Engineer: This site mixes greasy and aromatic side chains with charged ones and stretches of loop backbone. How does a small helical binder cover the nonpolar parts while satisfying the polar groups beside them? The target is a DUF6318 domain-containing protein from Aeromicrobium.

Target sequence: MGTTTGVTMIRRLATAMAVTSLLLAGCSSSPSEEKPSPTATDSPTDAPPTMPELALDDSPAGAEAFVRHWIGVFNASARHGNQEWLGATSSPDCSPCSSYAREFKRLAAEGKSPTSDIWTLREDQLETFEDQSRIAVRAAVDVREGASTNSYLFVFYVGEEGPRRMLDITMEPQ

Starting minibinder, 73 residues: SEEEERMIEYLRRRVEEALEEAEKIEDPKERREFLRRVRKELKKEAIKWGSAYVYLVFLLLIIQFSKYEGEED

Predicted complex (target, then binder):
Amino acid sequence: MGTTTGVTMIRRLATAMAVTSLLLAGCSSSPSEEKPSPTATDSPTDAPPTMPELALDDSPAGAEAFVRHWIGVFNASARHGNQEWLGATSSPDCSPCSSYAREFKRLAAEGKSPTSDIWTLREDQLETFEDQSRIAVRAAVDVREGASTNSYLFVFYVGEEGPRRMLDITMEPQ
Amino acid sequence: SEEEERMIEYLRRRVEEALEEAEKIEDPKERREFLRRVRKELKKEAIKWGSAYVYLVFLLLIIQFSKYEGEED
Repeated sequence: MGTTTGVTMIRRLATAMAVTSLLLAGCSSSPSEEKPSPTATDSPTDAPPTMPELALDDSPAGAEAFVRHWIGVFNASARHGNQEWLGATSSPDCSPCSSYAREFKRLAAEGKSPTSDIWTLREDQLETFEDQSRIAVRAAVDVREGASTNSYLFVFYVGEEGPRRMLDITMEPQ
Repeated sequence: SEEEERMIEYLRRRVEEALEEAEKIEDPKERREFLRRVRKELKKEAIKWGSAYVYLVFLLLIIQFSKYEGEED
């Protein structure tokens, strides 16, 4: 790869030229009454949900906020076919998390991503507890199964260290 | 585990075969009912297999059925 030699001297010349052109014609290149500003700050659809500050708190409310955030990322990753968003909020050792991320990418490659949320958390039924020295959140989740929706009790194991990540997901018997 | 991954691949194949068969069914109501029967059968198989991991992945695989089961008449 050796194409880097000799380039540096050229930049010095370009800078000098820009300065000289400002003699006093000024009017047509006035720097400034107003900067062109792109007004466009509409969120692109390729931005993941932002983790709320509460989700970082070392408390039951913080763990529950993280689970809400993760489910939002799960649904957004599914709609956008983006395995990296879910992967960034999950431990590489979370097997269900990895499987979901791979399936979202596969569905998107086939043009089959869902167009609406597939998991919906029932907000009033979260319970945080400790299981084997891990923080766990038991939550009722409504899951779309074809034309119907069924509710399941999931247990979300939440990491305690930053960046916070989902460690595992299990399901209680029904 | 390797057994769990094999079961997941079996379920994926069954889902894909069902979707192919559903495409051959002309009547939308019959197509929906066919996929509902397959989903219920596969759910029983996944639950009986007894792995929470396999069942969670199964729930993801059947999302494809919602396009036909509940969309439009």

Analyst: All structures and outcomes here are computed, not measured. At the start, the binder's third helix makes most of the contact, lying against the target's helical Tyr100 and Leu107, strand residues such as Tyr152 and Met171, and the loop at Gly146. The first and second helices add salt bridges to Glu103, Arg106 and Glu145 of the target.

Engineer: What does Y53Q do, in the binder's third helix?

Analyst: Computed binding stays about level, so the starting design remains the current lead. The binder's Tyr53 rests against the target's Ser95, Pro96 and Ser99 and hydrogen-bonds to Ser99. Glutamine does the same, which suggests the ring is dispensable in this design. Elsewhere, the binder's Gln64 gains a hydrogen bond to the target's Lys112.

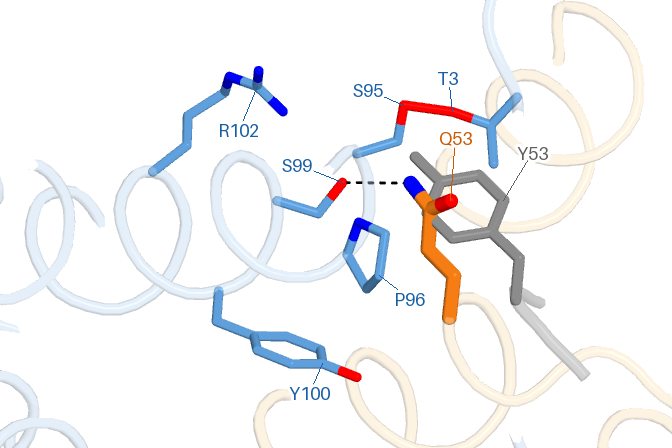
Y53Q near the target's Ser95, Pro96 and Ser99, with the old side chain gray, the new one orange and target residues blue. Here and below, any dashes link polar atoms that lie close in one sampled model; the text counts only contacts that most of the models share.

Engineer: And L56M, one turn along?

Analyst: It ranks lower and is dropped. The binder's Leu56 touches the target's Phe154 and Ile169, with a backbone hydrogen bond to Tyr100. With methionine, the binder cannot be placed reliably. Both side chains are greasy, so leucine's compact, branched shape may be what matters.

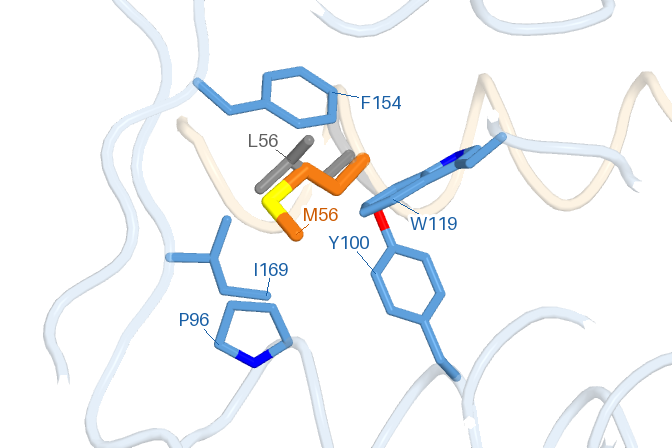
L56M laid onto the earlier pose, with the target's Tyr100, Trp119, Phe154 and Ile169.

Engineer: How about R39Q, in the second helix?

Analyst: The ranking hardly moves, and the current lead stays. The binder's Arg39 leans on the target's Glu145, which glutamine only grazes. The binder's Lys67 also comes near the target's like-charged Lys112. Arginine's charge seems to contribute little at this stage.

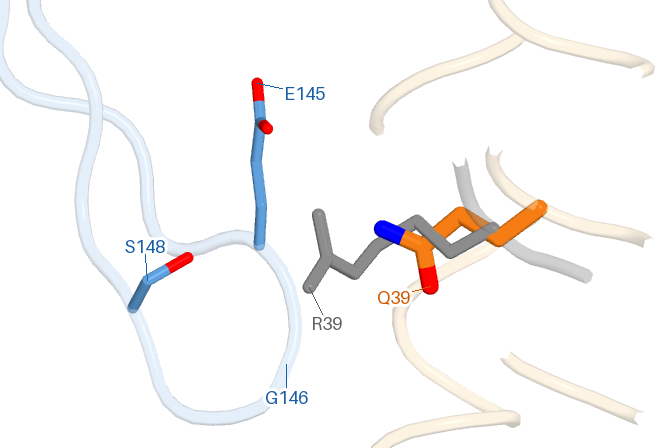
R39Q beside the target's Glu145, Gly146 and Ser148.

Engineer: What happens with Y55K, in the third helix?

Analyst: Computed binding goes up sharply, and this candidate becomes the current lead. The binder's Tyr55 hydrogen-bonds to the target's Tyr152 and lies against both it and Met171. Lysine keeps only Met171, but the binder's Leu56 now reaches Met171 too, and its Ile63 meets the target's Pro114. Removing the bulky ring may let the helix settle better, outweighing the lost hydrogen bond.

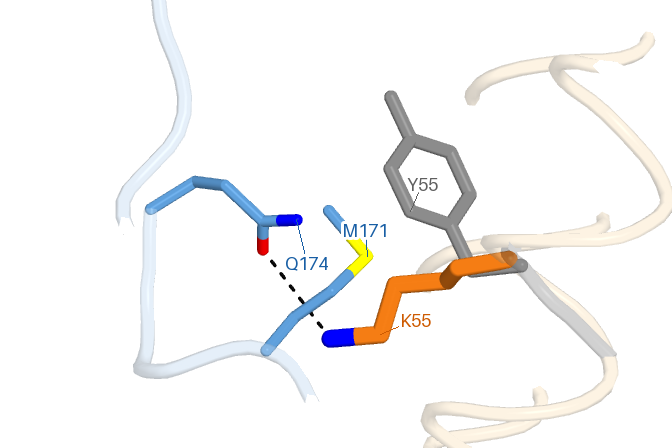
Y55K near the target's Met171 and Gln174, with the old binder laid onto the new pose.

Engineer: With Lys55 in place, what about L56F?

Analyst: That candidate ranks far lower and is set aside. In the current lead, Leu56 nestles among the target's Pro96, Trp119, Phe154, Ile169 and Met171, still bonding to Tyr100 through its backbone. Phenylalanine leaves the binding arrangement uncertain. A rigid ring is probably too large for this hollow.

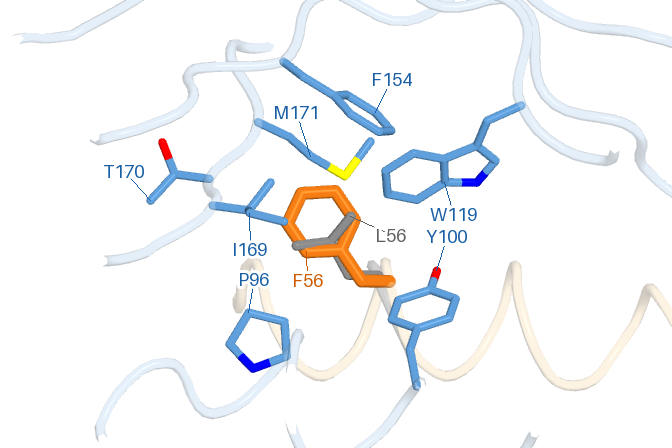
L56F laid onto the earlier pose, among the target's Pro96, Trp119, Phe154, Ile169 and Met171.

Engineer: And Q64F, farther down that helix?

Analyst: Computed binding goes down steeply, so Gln64 stays. Both glutamine and phenylalanine touch the target's Leu107, but the binder shifts with the ring. Its Arg39 loses the target's Glu145, and its Ile63 loses Pro114. A greasy partner for leucine looks sensible locally, yet accommodating it seems to cost contacts elsewhere.

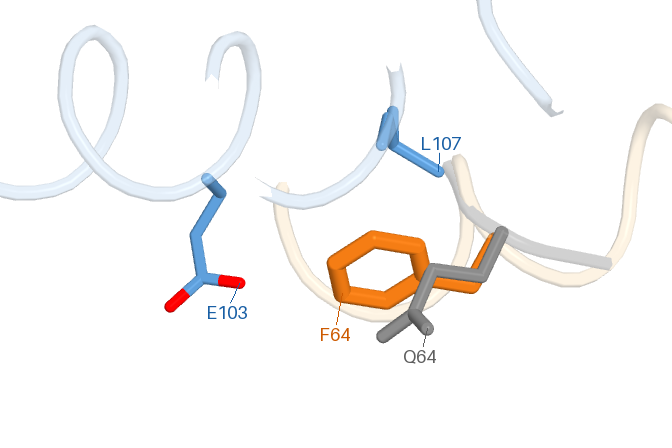
Q64F near the target's Glu103 and Leu107, with the old binder laid onto the new pose.

Engineer: What does L56Q give?

Analyst: A much lower rank, and Leu56 is kept. Leucine's contacts with the target's Trp119, Phe154 and their neighbors give way to a complex with no dependable placement. Burying an amide among nonpolar groups is likely costly. Together with methionine and phenylalanine, this suggests the hollow selects for both shape and greasiness.

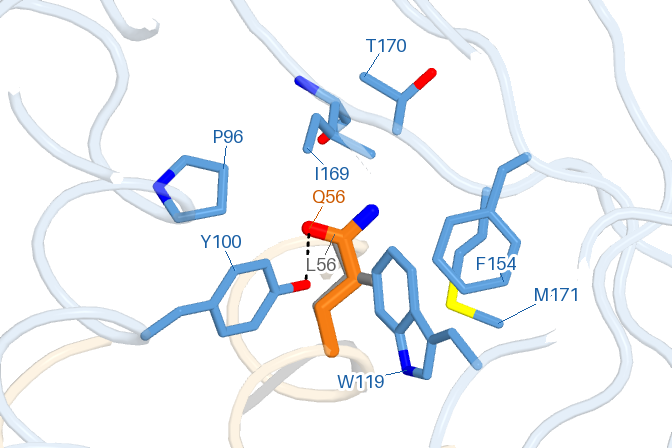
L56Q with the target's Tyr100, Trp119, Phe154, Ile169 and Met171.

Engineer: How does K55H fare?

Analyst: It ranks higher and takes over as the current lead. The binder's Lys55 touches only the target's Met171, whereas histidine also reaches Tyr152. Its smaller ring may recover the aromatic contact that tyrosine makes, without the same bulk.

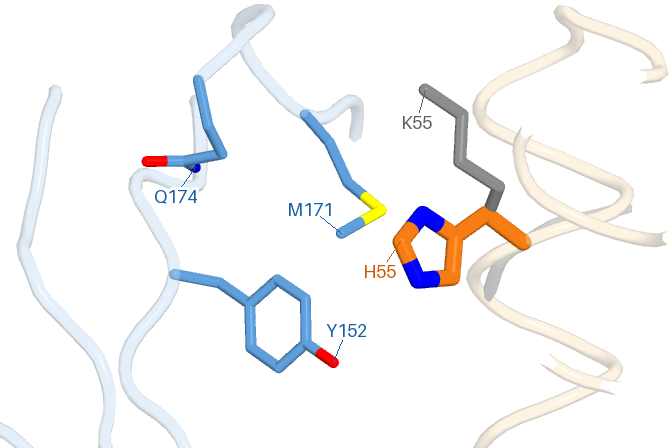
K55H beside the target's Tyr152, Met171 and Gln174.

Engineer: What about L60M, in the middle of the third helix?

Analyst: Computed binding goes up by a large margin, and Met60 joins His55 in the current lead. The binder's Leu60 sits against the target's Ser99, Tyr100, Glu103 and Phe104, with a backbone hydrogen bond to Tyr100. Methionine keeps all of that except Phe104, so the contacts do not explain the gain. Perhaps an unbranched, flexible chain fits more easily against this target helix.

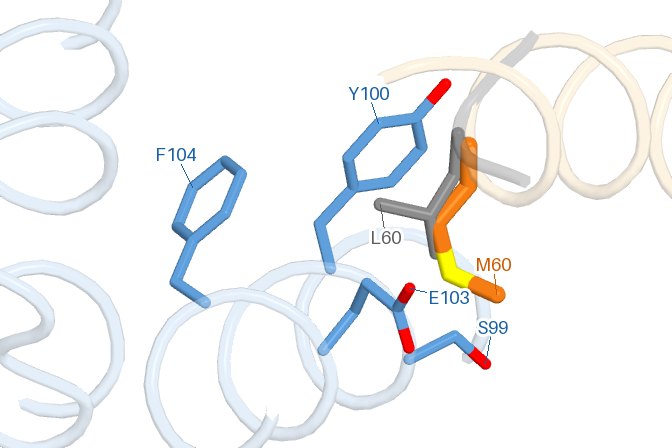
L60M against the target's Ser99, Tyr100, Glu103 and Phe104.

Engineer: And R39F, in the second helix?

Analyst: The candidate ranks much lower and is discarded. In the current lead, Arg39 lies along the target's Glu145 and Gly146 and hydrogen-bonds to the Glu145 backbone. Phenylalanine cannot donate that bond, finds no lasting contact, and the binder docks differently. Since glutamine is tolerated in the starting design, polarity or flexibility may matter more than charge.

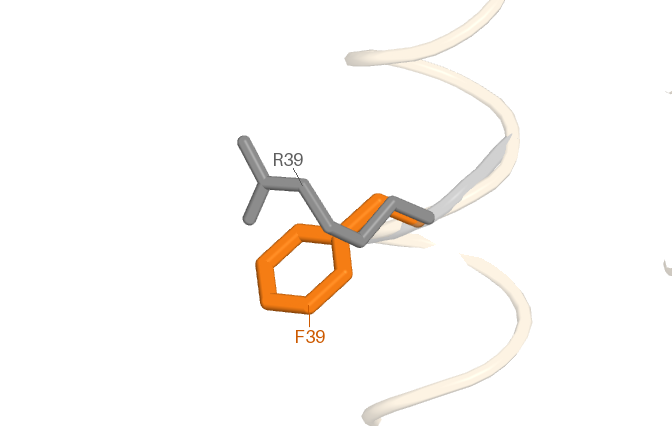
R39F with the old binder laid onto the new pose and no target residue near enough to draw.

Engineer: What comes of L59Y, in the third helix?

Analyst: Computed binding goes down a long way, and the current lead holds. The binder's Leu59 fits against the target's Val143, Glu145 and Tyr152. With tyrosine the binder adopts another arrangement, and the ring meets the target's Tyr100 and Glu103, hydrogen-bonding to the latter. That bond apparently cannot make up for leaving the strands.

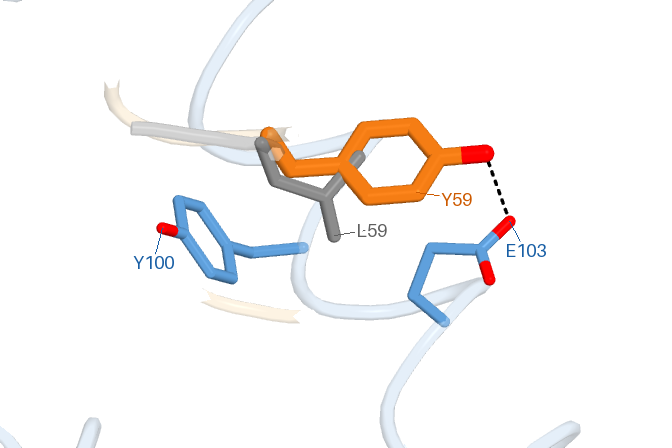
L59Y by the target's Tyr100 and Glu103, with the old binder laid onto the new pose.

Engineer: And A52P, early in that helix?

Analyst: Computed binding is essentially unchanged, so Ala52 stays. Alanine touches the target's Thr170 and Met171, while proline keeps only Met171. Proline is often tolerated near the start of a helix, where its missing backbone hydrogen matters less, and that may apply here.

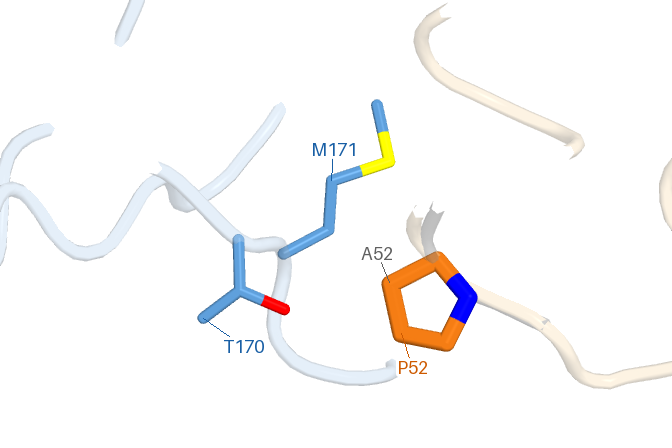
A52P beside the target's Thr170 and Met171, with the old binder laid onto the new pose.

Engineer: How does Y53H do, next door?

Analyst: It ranks far lower and is not carried forward. The binder's Tyr53 touches the target's Ser95 and Pro96 and hydrogen-bonds to Ser99, but histidine retains only Pro96. Glutamine preserves both serine contacts and holds its rank, though in the starting design. Reaching those serines may therefore count for more than having a ring.

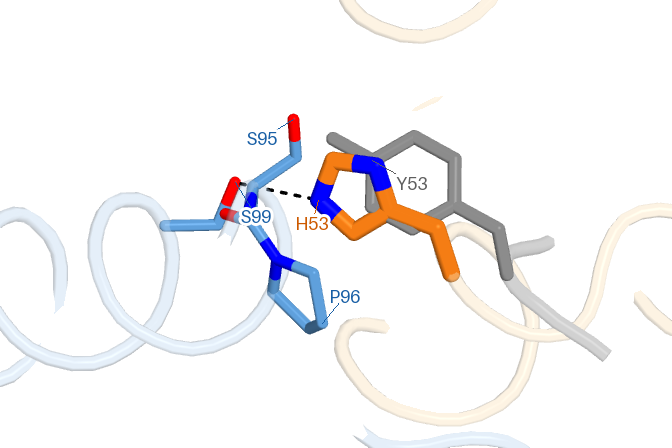
Y53H near the target's Ser95, Pro96 and Ser99.

Engineer: What about E69F, near the binder's C-terminus?

Analyst: There is a large drop in computed binding, and Glu69 is retained. It lies against the target's Gly146 and Ala147 and hydrogen-bonds to the Ala147 backbone. Phenylalanine makes no persistent contact, and the binder sits differently. This loop backbone seems to need a polar partner.

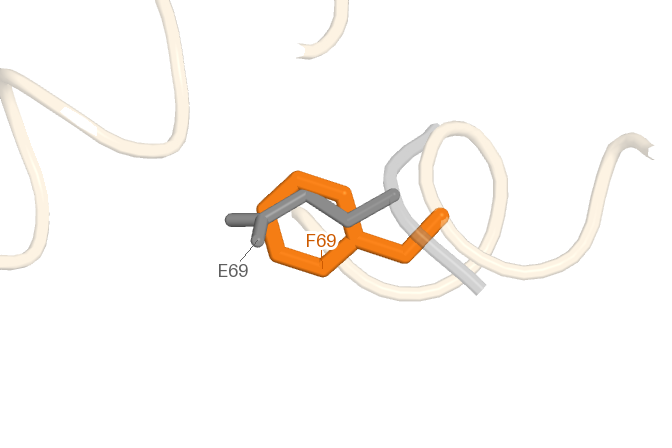
E69F with the old binder laid onto the new pose and no target residue within drawing range.

Engineer: And L59F?

Analyst: It ranks lower, leaving the current lead in place. Like tyrosine, phenylalanine trades Leu59's contacts with the target's Val143, Glu145 and Tyr152 for Tyr100 and Glu103 as the binder repositions. The same change without a hydroxyl points to the ring's bulk as the likely problem.

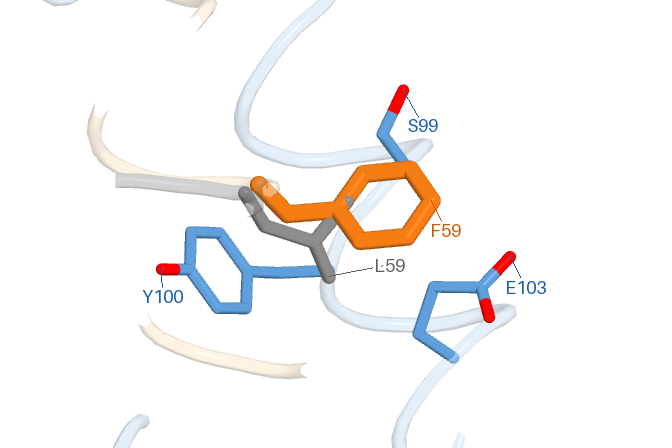
L59F near the target's Ser99, Tyr100 and Glu103, with the old binder laid onto the new pose.

Engineer: Which design comes out best overall?

Analyst: The one carrying Y55H + L60M, with histidine reached by way of lysine. It ranks far higher than the start, and its interface is predicted with confidence.

Final sequence: SEEEERMIEYLRRRVEEALEEAEKIEDPKERREFLRRVRKELKKEAIKWGSAYVHLVFLMLIIQFSKYEGEED

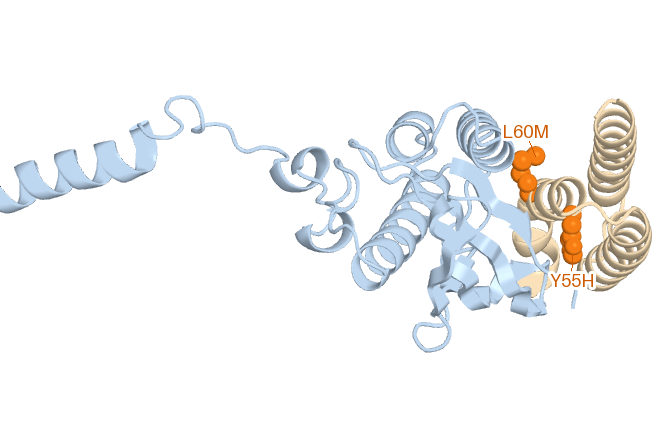
The final complex, with the target pale blue, the binder pale orange and the side chains that differ from the start as orange spheres.

Engineer: So what does this target want from a binder?

Analyst: The predictions favor a third helix with closely fitted nonpolar side chains. On the binder, that means Leu56 in the hollow by the target's Trp119 and Phe154, Leu59 against Val143 and Tyr152, and flexible Met60 along Tyr100 and Glu103. Beside the target's Met171, position 55 does best with histidine, ahead of lysine and well ahead of tyrosine.

Around that core, they favor polar partners: the binder's Tyr53 reaching the target's Ser99, Arg39 and Glu69 meeting backbone at Glu145 and Ala147, and Gln64 beside Leu107 and Lys112. The binder's Lys43 salt bridge to Glu145 and its Ile63 contact with Ile118 also appear in both the starting and final designs, though no mutation tests them.

They disfavor histidine at binder position 53, methionine or glutamine at 56, tyrosine at 59, and above all added phenylalanine, which lowers computed binding at 39, 56, 59, 64 and 69.